# Side-chain swaps in a nanobody against a bacterial thiamine biosynthesis protein

The binder covers a surface of a bacterial thiamine biosynthesis protein made up of several strands, a short helix and the loops that join them.

Target sequence: MRAIVVNGRAMPIPGGGCVADLVEALGHTGKRIAVELNGDIVPRGRYRDVALNAGDHIEIVIAVGGG

Starting nanobody: QVQLQESGGGLVMTGGSLRLSCAVSGRTFNIVIYAWFRQAPGKEREFVSGMTSSGSLTYSADSVKDRFTISRDKTKNTVYLQMNSLKPEDTAVYYCAAWSASPAGGSGTLLIESYWGQGTQVTVSS

The two are predicted to dock like this:
């Protein structure tokens, strides 16, 4: 089984199975984004160090506005 | 808004090879993942192989990773599954699937959607 839940929808775990692979697949690299894995913020510097496992819940938010 | 059409299934002998094709049409620019799934009689649908739309990552279920290869021809908008060293347990309906990710208005949230083909039968005989 290789499914995760991203923003409330099931999808397969991409590639080597780390947060960086997911962010790359979604096309949002280097931008102001927030990534939560099972309720915990994943800092951008840790994307390659944090594994995804089947059933993980990920929330991705793109920064909106300033201020 | 994405249509997927599989082809290339059929009857093949154990040890043989087959290449499945999946023609992708519609609003494809937001697709982030393509995948193949299969469903054998009396079993749940299972993941076979997947790739990012860019092609940067490909990955397969352990049961097929040495024998099956997913690929994509970007100019033809076609996804392939090359199946080698086929075994009777590979007998199943094979489904092409895709996931899209798009902005959901002004909230900064991504909307994830999935799309599925109708399937193509692969039968492996001894």
């Amino acid at each position: 089984m290789r499914a995760i839940v991203v923003n409330g929808r099931a999808m397969p775990i991409p590639g080597g199975g780390c947060v960086a692979d997911l962010v790359e697949a979604l096309g949002h690299t280097g931008k102001r984004i927030a990534v939560e894995l099972n309720g915990d913020i994943v800092p951008r510097g840790r994307y390659r160090d944090v594994a995804l496992n089947a059933g993980d819940h990920i929330e991705i938010v793109i920064a909106v506005g300033g201020g | 808004q994405v249509q997927l059409q599989e082809s290339g299934g059929g009857l093949v002998m154990t040890g043989g090879s087959l290449r499945l094709s999946c023609a992708v049409s519609g609003r494809t620019f937001n697709i982030v993942i393509y995948a193949w799934f299969r469903q054998a009689p009396g079993k749940e649908r299972e993941f076979v192989s997947g790739m990012t739309s860019s092609g940067s990552l490909t990955y397969s279920a352990d049961s097929v990773k040495d024998r099956f290869t997913i690929s994509r021809d970007k100019t033809k908008n076609t996804v392939y599954l090359q199946m080698n060293s086929l075994k009777p347990e590979d007998t199943a309906v094979y489904y092409c699937a895709a996931w899209s990710a798009s902005p959901a208005g002004g909230s900064g949230t991504l909307l994830i959607e999935s799309y599925w083909g109708q399937g193509t039968q692969v039968t492996v005989s001894s």

Numbering is sequential along each chain, not by an antibody scheme. All structures and effects on binding are a model's predictions, and none is measured. Swaps are always in the binder, and each mutant is built on and compared with the baseline, the best design so far.

## Y59F/W99K

Y59 in CDR2 lies against target P14 and G15. W99 in CDR3 covers target M11 and P12 and hydrogen-bonds to the A10 backbone. The Y59F/W99K variant shows far poorer predicted binding. The model cannot place it reliably. Trading a broad ring for a flexible, charged chain beside nonpolar residues is a plausible cause, although Y59F may contribute.

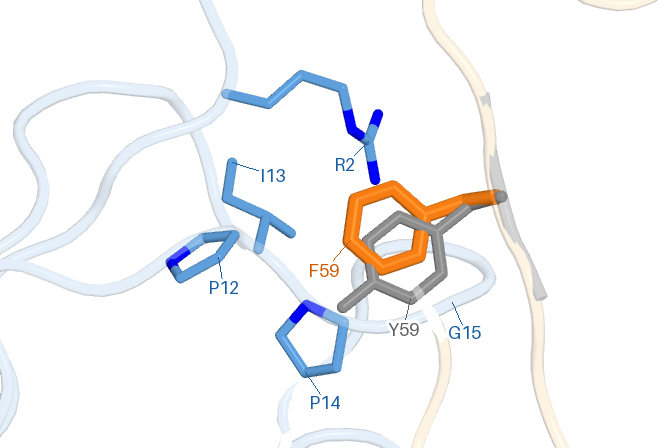
Y59F laid onto the baseline pose near target P12 to G15, with the old side chain gray, the new one orange and target residues blue. Dashes in these pictures mark polar contacts in a single prediction; only those that persist from model to model count as bonds in the text.

## S56R/Y59W/L110W

S56 in CDR2 hydrogen-bonds to target E24, and Y59 meets P14 and G15. L110 in CDR3 touches target H28 and I62, with a backbone hydrogen bond to N7. These swaps yield a binder predicted to be about equivalent to the baseline, and are not kept. R56 forms a salt bridge with E24, W59 adds contact with I13 and a hydrogen bond to its backbone, and W110 reaches I60. The larger side chains appear to fit without net benefit.

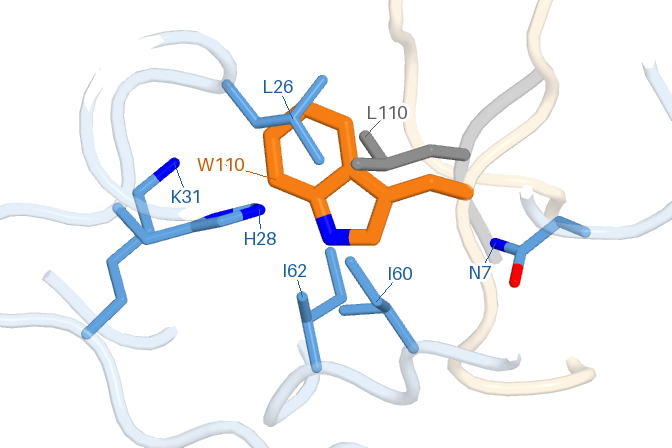
L110W beside target N7, H28, I60 and I62.

## S53V/Y59E

S53 in CDR2 has no lasting target contact, while Y59 rests on target P14 and G15. With S53V/Y59E, the baseline is predicted to be outperformed, and both swaps carry forward. E59 stays against P14 and hydrogen-bonds to the G15 backbone, and binder I33 gains contact with P14. V53 remains unengaged. A carboxylate suits an exposed loop backbone, making E59 the likelier contributor, though it is not isolated.

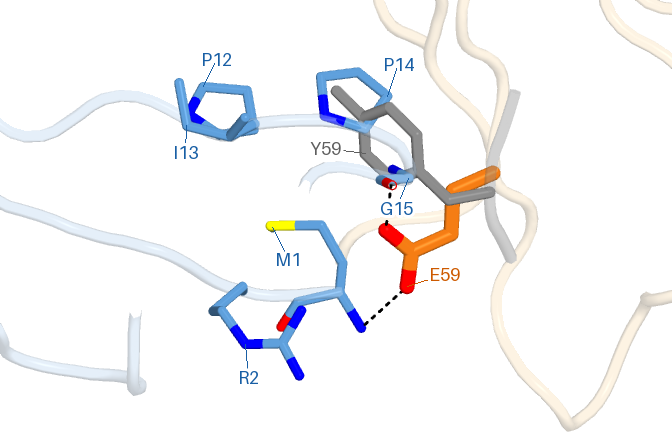
Y59E beside target M1, P14 and G15.

## S107I/I112T

In CDR3, S107 makes no consistent contact, and I112 lies across target V6, R9 and M11. The pair pushes predicted binding sharply downward. I107 only grazes V64. T112 keeps V6 and makes a backbone hydrogen bond to R9, but no longer touches M11. A shorter, polar side chain probably covers this greasy patch less well.

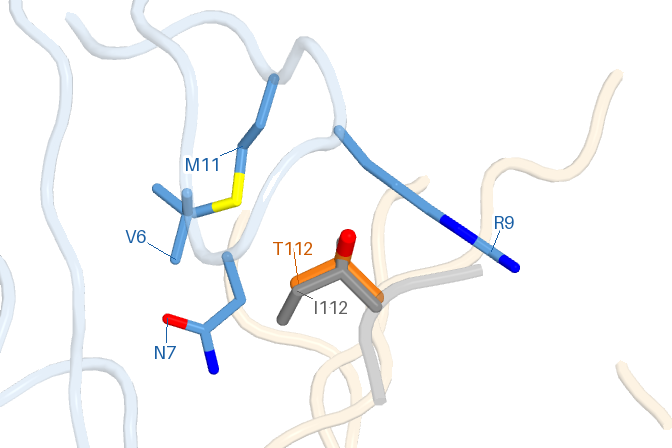
I112T beside target V6, R9 and M11.

## E59I/W99M/E113W

E59 bonds to the target's G15 backbone, W99 engages A10 to P12, and E113 in CDR3 brushes R9. Together, the swaps are expected to worsen binding greatly. No dependable complex emerges. Isoleucine cannot make the glutamate's hydrogen bond and methionine lacks the tryptophan's flat ring, but the cost cannot be divided among the swaps.

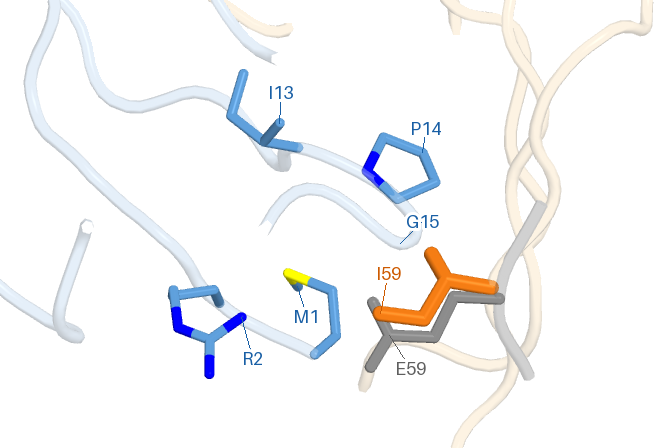
E59I laid onto the baseline pose near target M1, P14 and G15.

## T58M/W99Q/S107A

T58 in CDR2 skims target P14 and G15, W99 covers M11 and P12, and S107 has no regular partner. For this mutant, the predicted direction of binding is steeply downward. Its placement is again uncertain. Lysine, methionine and glutamine at 99 all accompany this result, which suggests that the tryptophan ring matters, though none is tested alone.

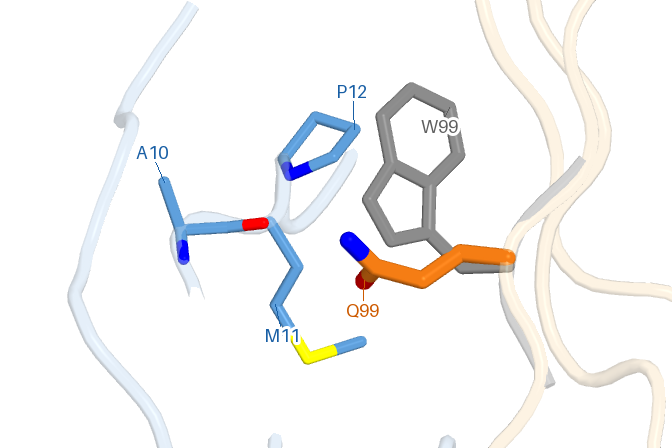
W99Q laid onto the baseline pose near target A10, M11 and P12.

## I33V

I33 in CDR1 touches target P12, I13 and P14. The I33V variant shows essentially unchanged predicted binding and is set aside. V33 retains only P12, and W99 loses its hydrogen bond to A10. Binder V32 picks up M11, while binder T52 and L57 pick up P14, which may compensate for the shorter side chain.

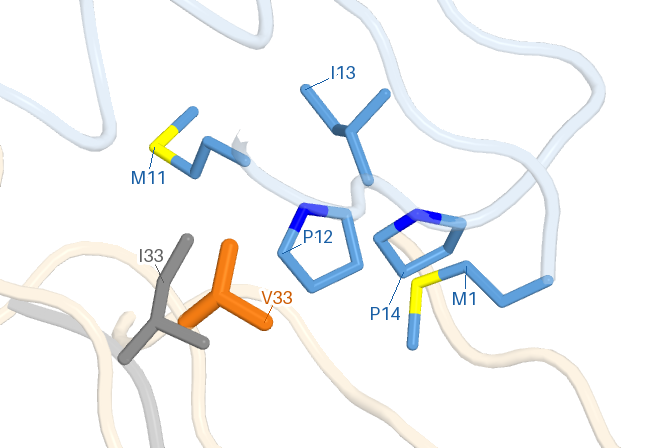
I33V beside target P12, I13 and P14.

## S54R

S54 in CDR2 has no stable contact with the target. Applied to this binder, S54R yields tighter predicted binding and joins the baseline. R54 lies along target A25 and G27. Elsewhere, binder L57 gains G15, and binder L110 gains L26 while losing I60. No salt bridge appears, so the benefit probably comes from arginine's long chain reaching the end of the helix.

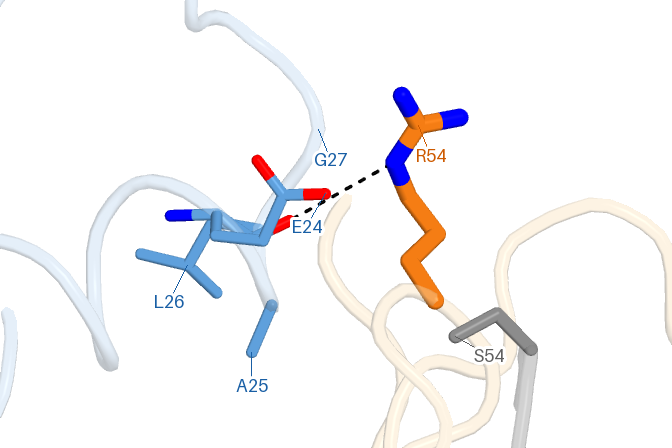
S54R beside target E24 to G27.

## L57F

L57 in CDR2 touches target G15 and D21. If L57F is made, the baseline is predicted to remain the better binder. F57 keeps G15 but loses D21. Binder T52 shifts from A25 to P14, and E59 loses both its P14 contact and its bond to G15. The rigid ring seems to unsettle its CDR2 neighbors.

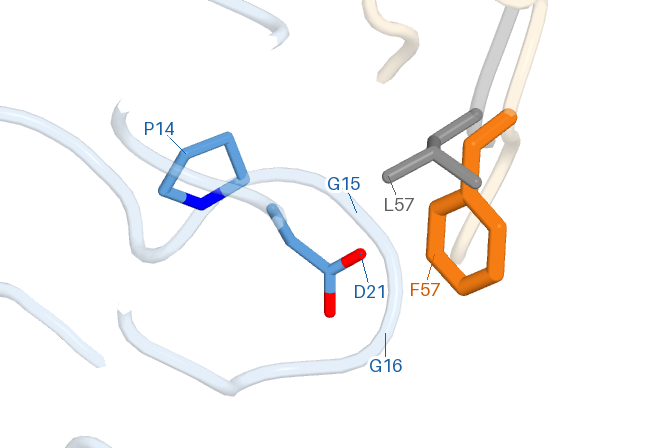
L57F beside target P14, G15 and D21.

## T52L/S107V/L110Y

T52 in CDR2 meets target A25, S107 is unengaged, and L110 sits against target L26, H28 and I62. This combination moves predicted binding downward. L52 exchanges A25 for P14 and D21, V107 finds no partner, and Y110 adds I60 and a hydrogen bond to H28. Binder I33 loses P14, and L57 loses G15. Since the earlier mutant with W110 is tolerated, crowding by L52 is a possible cause, but the contacts do not settle it.

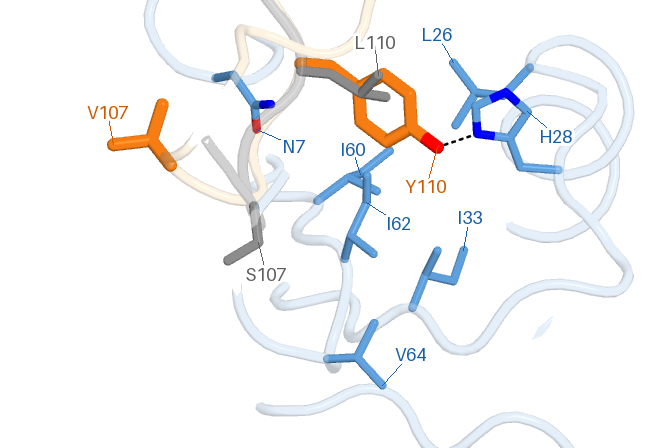
L110Y and S107V with target L26, H28, I60, I62 and V64.

## I33L/E59Y

Binder I33 contacts target P12 and P14. In the current baseline, E59 touches target M1 and P14 and hydrogen-bonds to the backbones of M1 and G15. The two swaps tend to worsen binding in the model. L33 keeps only P12, and Y59 lies on P14 and G15 without the hydrogen bonds. Losing those bonds is a likely cost, although the reshaped residue 33 may share it.

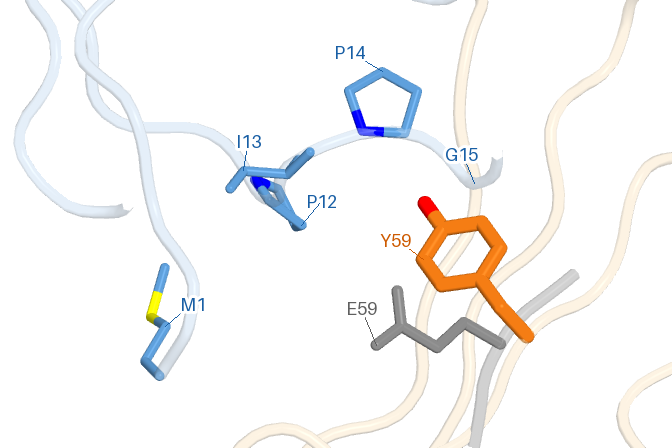
E59Y beside target M1, P14 and G15.

## S114D

S114 in CDR3 makes no persistent target contact. S114D gives no clear change in predicted binding and is not retained. D114 does form a salt bridge with target R9. Such a pair, if exposed to water, may barely repay the cost of desolvating its charges.

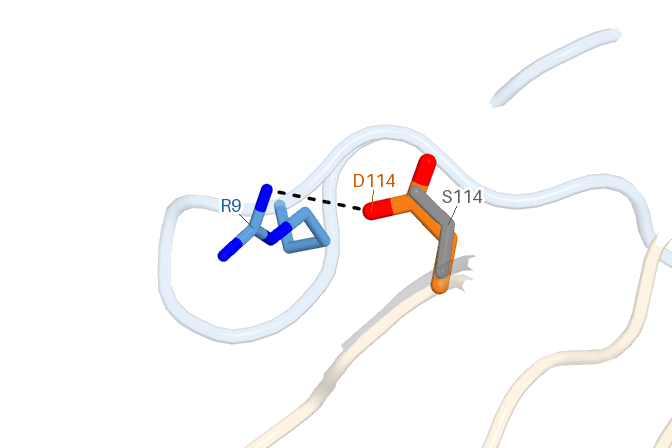
S114D beside target R9.

## N30D/V32A/G108T

In CDR1, N30 has no regular contact and V32 touches target L26. G108 in CDR3 pairs backbone to backbone with target I62. The N30D/V32A/G108T variant shows better predicted binding and becomes the baseline. D30 brushes H28, A32 keeps L26, and T108 preserves the pairing while adding V64. Binder A101 gains L26, and R54 gains E24 and a hydrogen bond to the A25 backbone. Threonine suits strand-like pairing and alanine may allow a closer fit, but no swap can be credited alone.

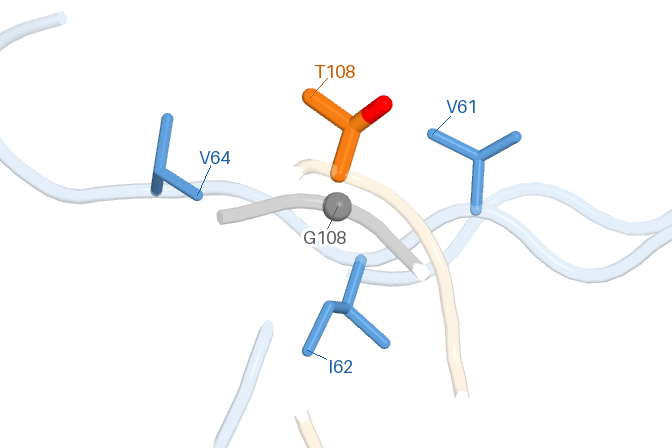
G108T beside target V61, I62 and V64.

## E59Y/T108G

E59 bonds to the target backbone at M1 and G15, and T108 engages target I62 and V64. Reverting both yields a much looser binder in the prediction. Y59 lacks those bonds, and G108 keeps the I62 pairing but loses V64. R54 also gives up E24 and its bond to A25. The result supports a role for E59, T108 or both.

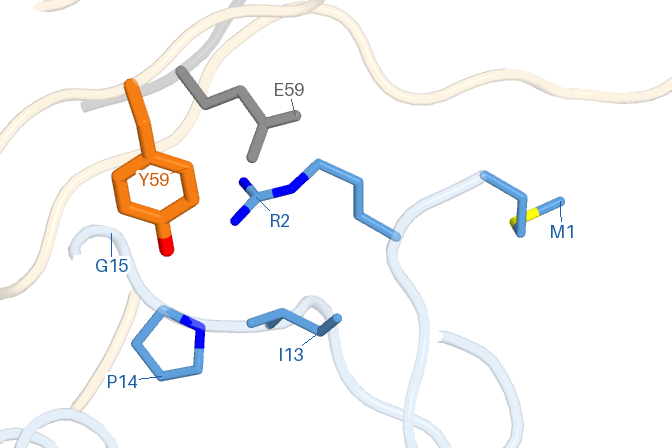
E59Y beside target M1 and I13 to G15.

## L57I/T108S/L110A

L57 touches target G15 and D21, T108 reaches V64, and L110 covers L26 and H28. With these swaps, the baseline is predicted to stay the better binder by a wide margin. I57 loses D21, S108 loses V64, and A110 loses L26 and H28. The backbone bonds to I62 and N7 survive, suggesting that they cannot make up for lost side-chain packing.

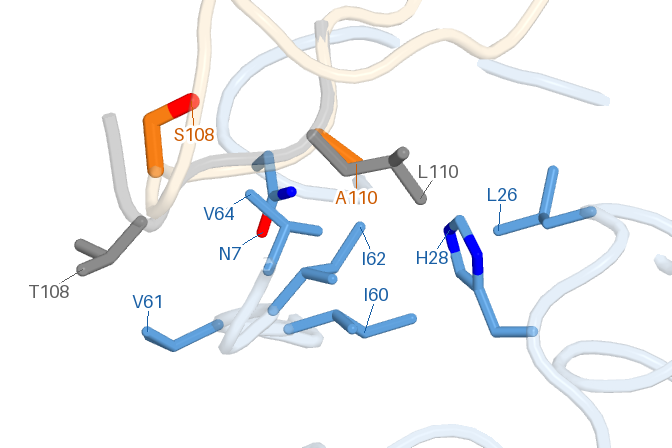
L110A and T108S with target N7, L26, H28, I62 and V64.

## E59L/I112T

E59 holds the target backbone at M1 and G15, while I112 lies against target V6 and R9. The pair sends predicted binding far downward. The model finds no trustworthy binding arrangement. Leucine cannot replace the glutamate's hydrogen bonds, and threonine offers less nonpolar surface than isoleucine, so either swap could be responsible.

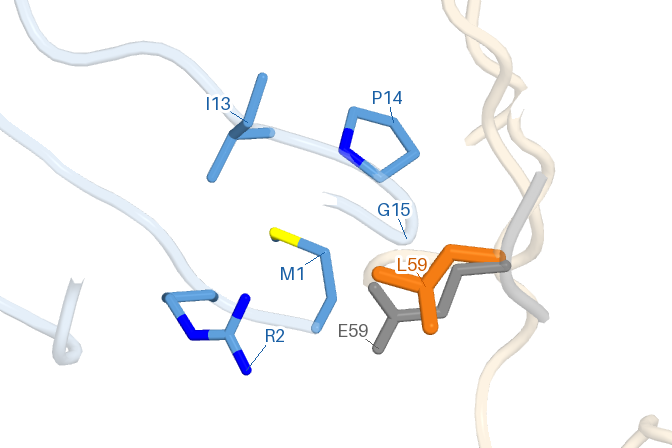
E59L laid onto the baseline pose near target M1, P14 and G15.

## The resulting design and the target's preferences

The best design carries N30D/V32A/S53V/S54R/Y59E/G108T. It is predicted to bind far better than the starting nanobody, with a confidently modelled interface.

Final sequence: QVQLQESGGGLVMTGGSLRLSCAVSGRTFDIAIYAWFRQAPGKEREFVSGMTVRGSLTESADSVKDRFTISRDKTKNTVYLQMNSLKPEDTAVYYCAAWSASPAGGSTTLLIESYWGQGTQVTVSS

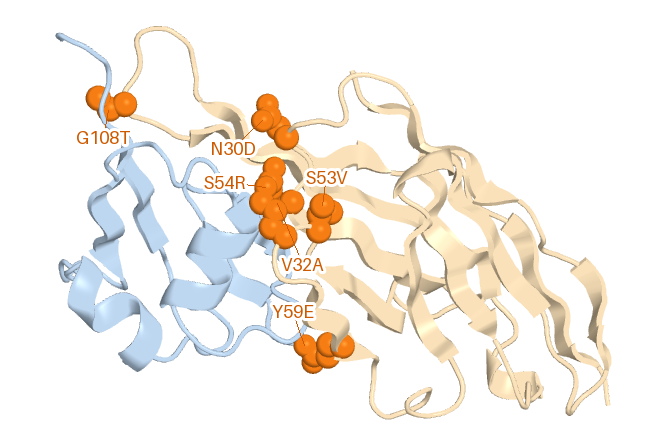
The final complex, with the target pale blue, the binder pale orange and side chains that differ from the start as orange spheres.

The predictions favor nonpolar cover along the target's V6 to P14 stretch: tryptophan at binder position 99, isoleucine at 112, and isoleucine or valine at 33. They also favor leucine at 110 against target L26 and H28, where tryptophan appears tolerated. Threonine at 108 pairs with target I62 and reaches V64.

In CDR2, the predictions favor glutamate at 59 for the target's M1 and G15 backbone, leucine at 57 between G15 and D21, and arginine at 54 along the helix end. S54R is the only predicted gain traced to a single swap.

The model argues against phenylalanine at 57 and, on the evidence of combined swaps, against replacing W99 or E59 or shrinking residues 108, 110 and 112. Mutants that add salt bridges to target E24 or R9 bring no predicted gain, so this surface seems to reward close fit and backbone hydrogen bonds more than extra charge pairs.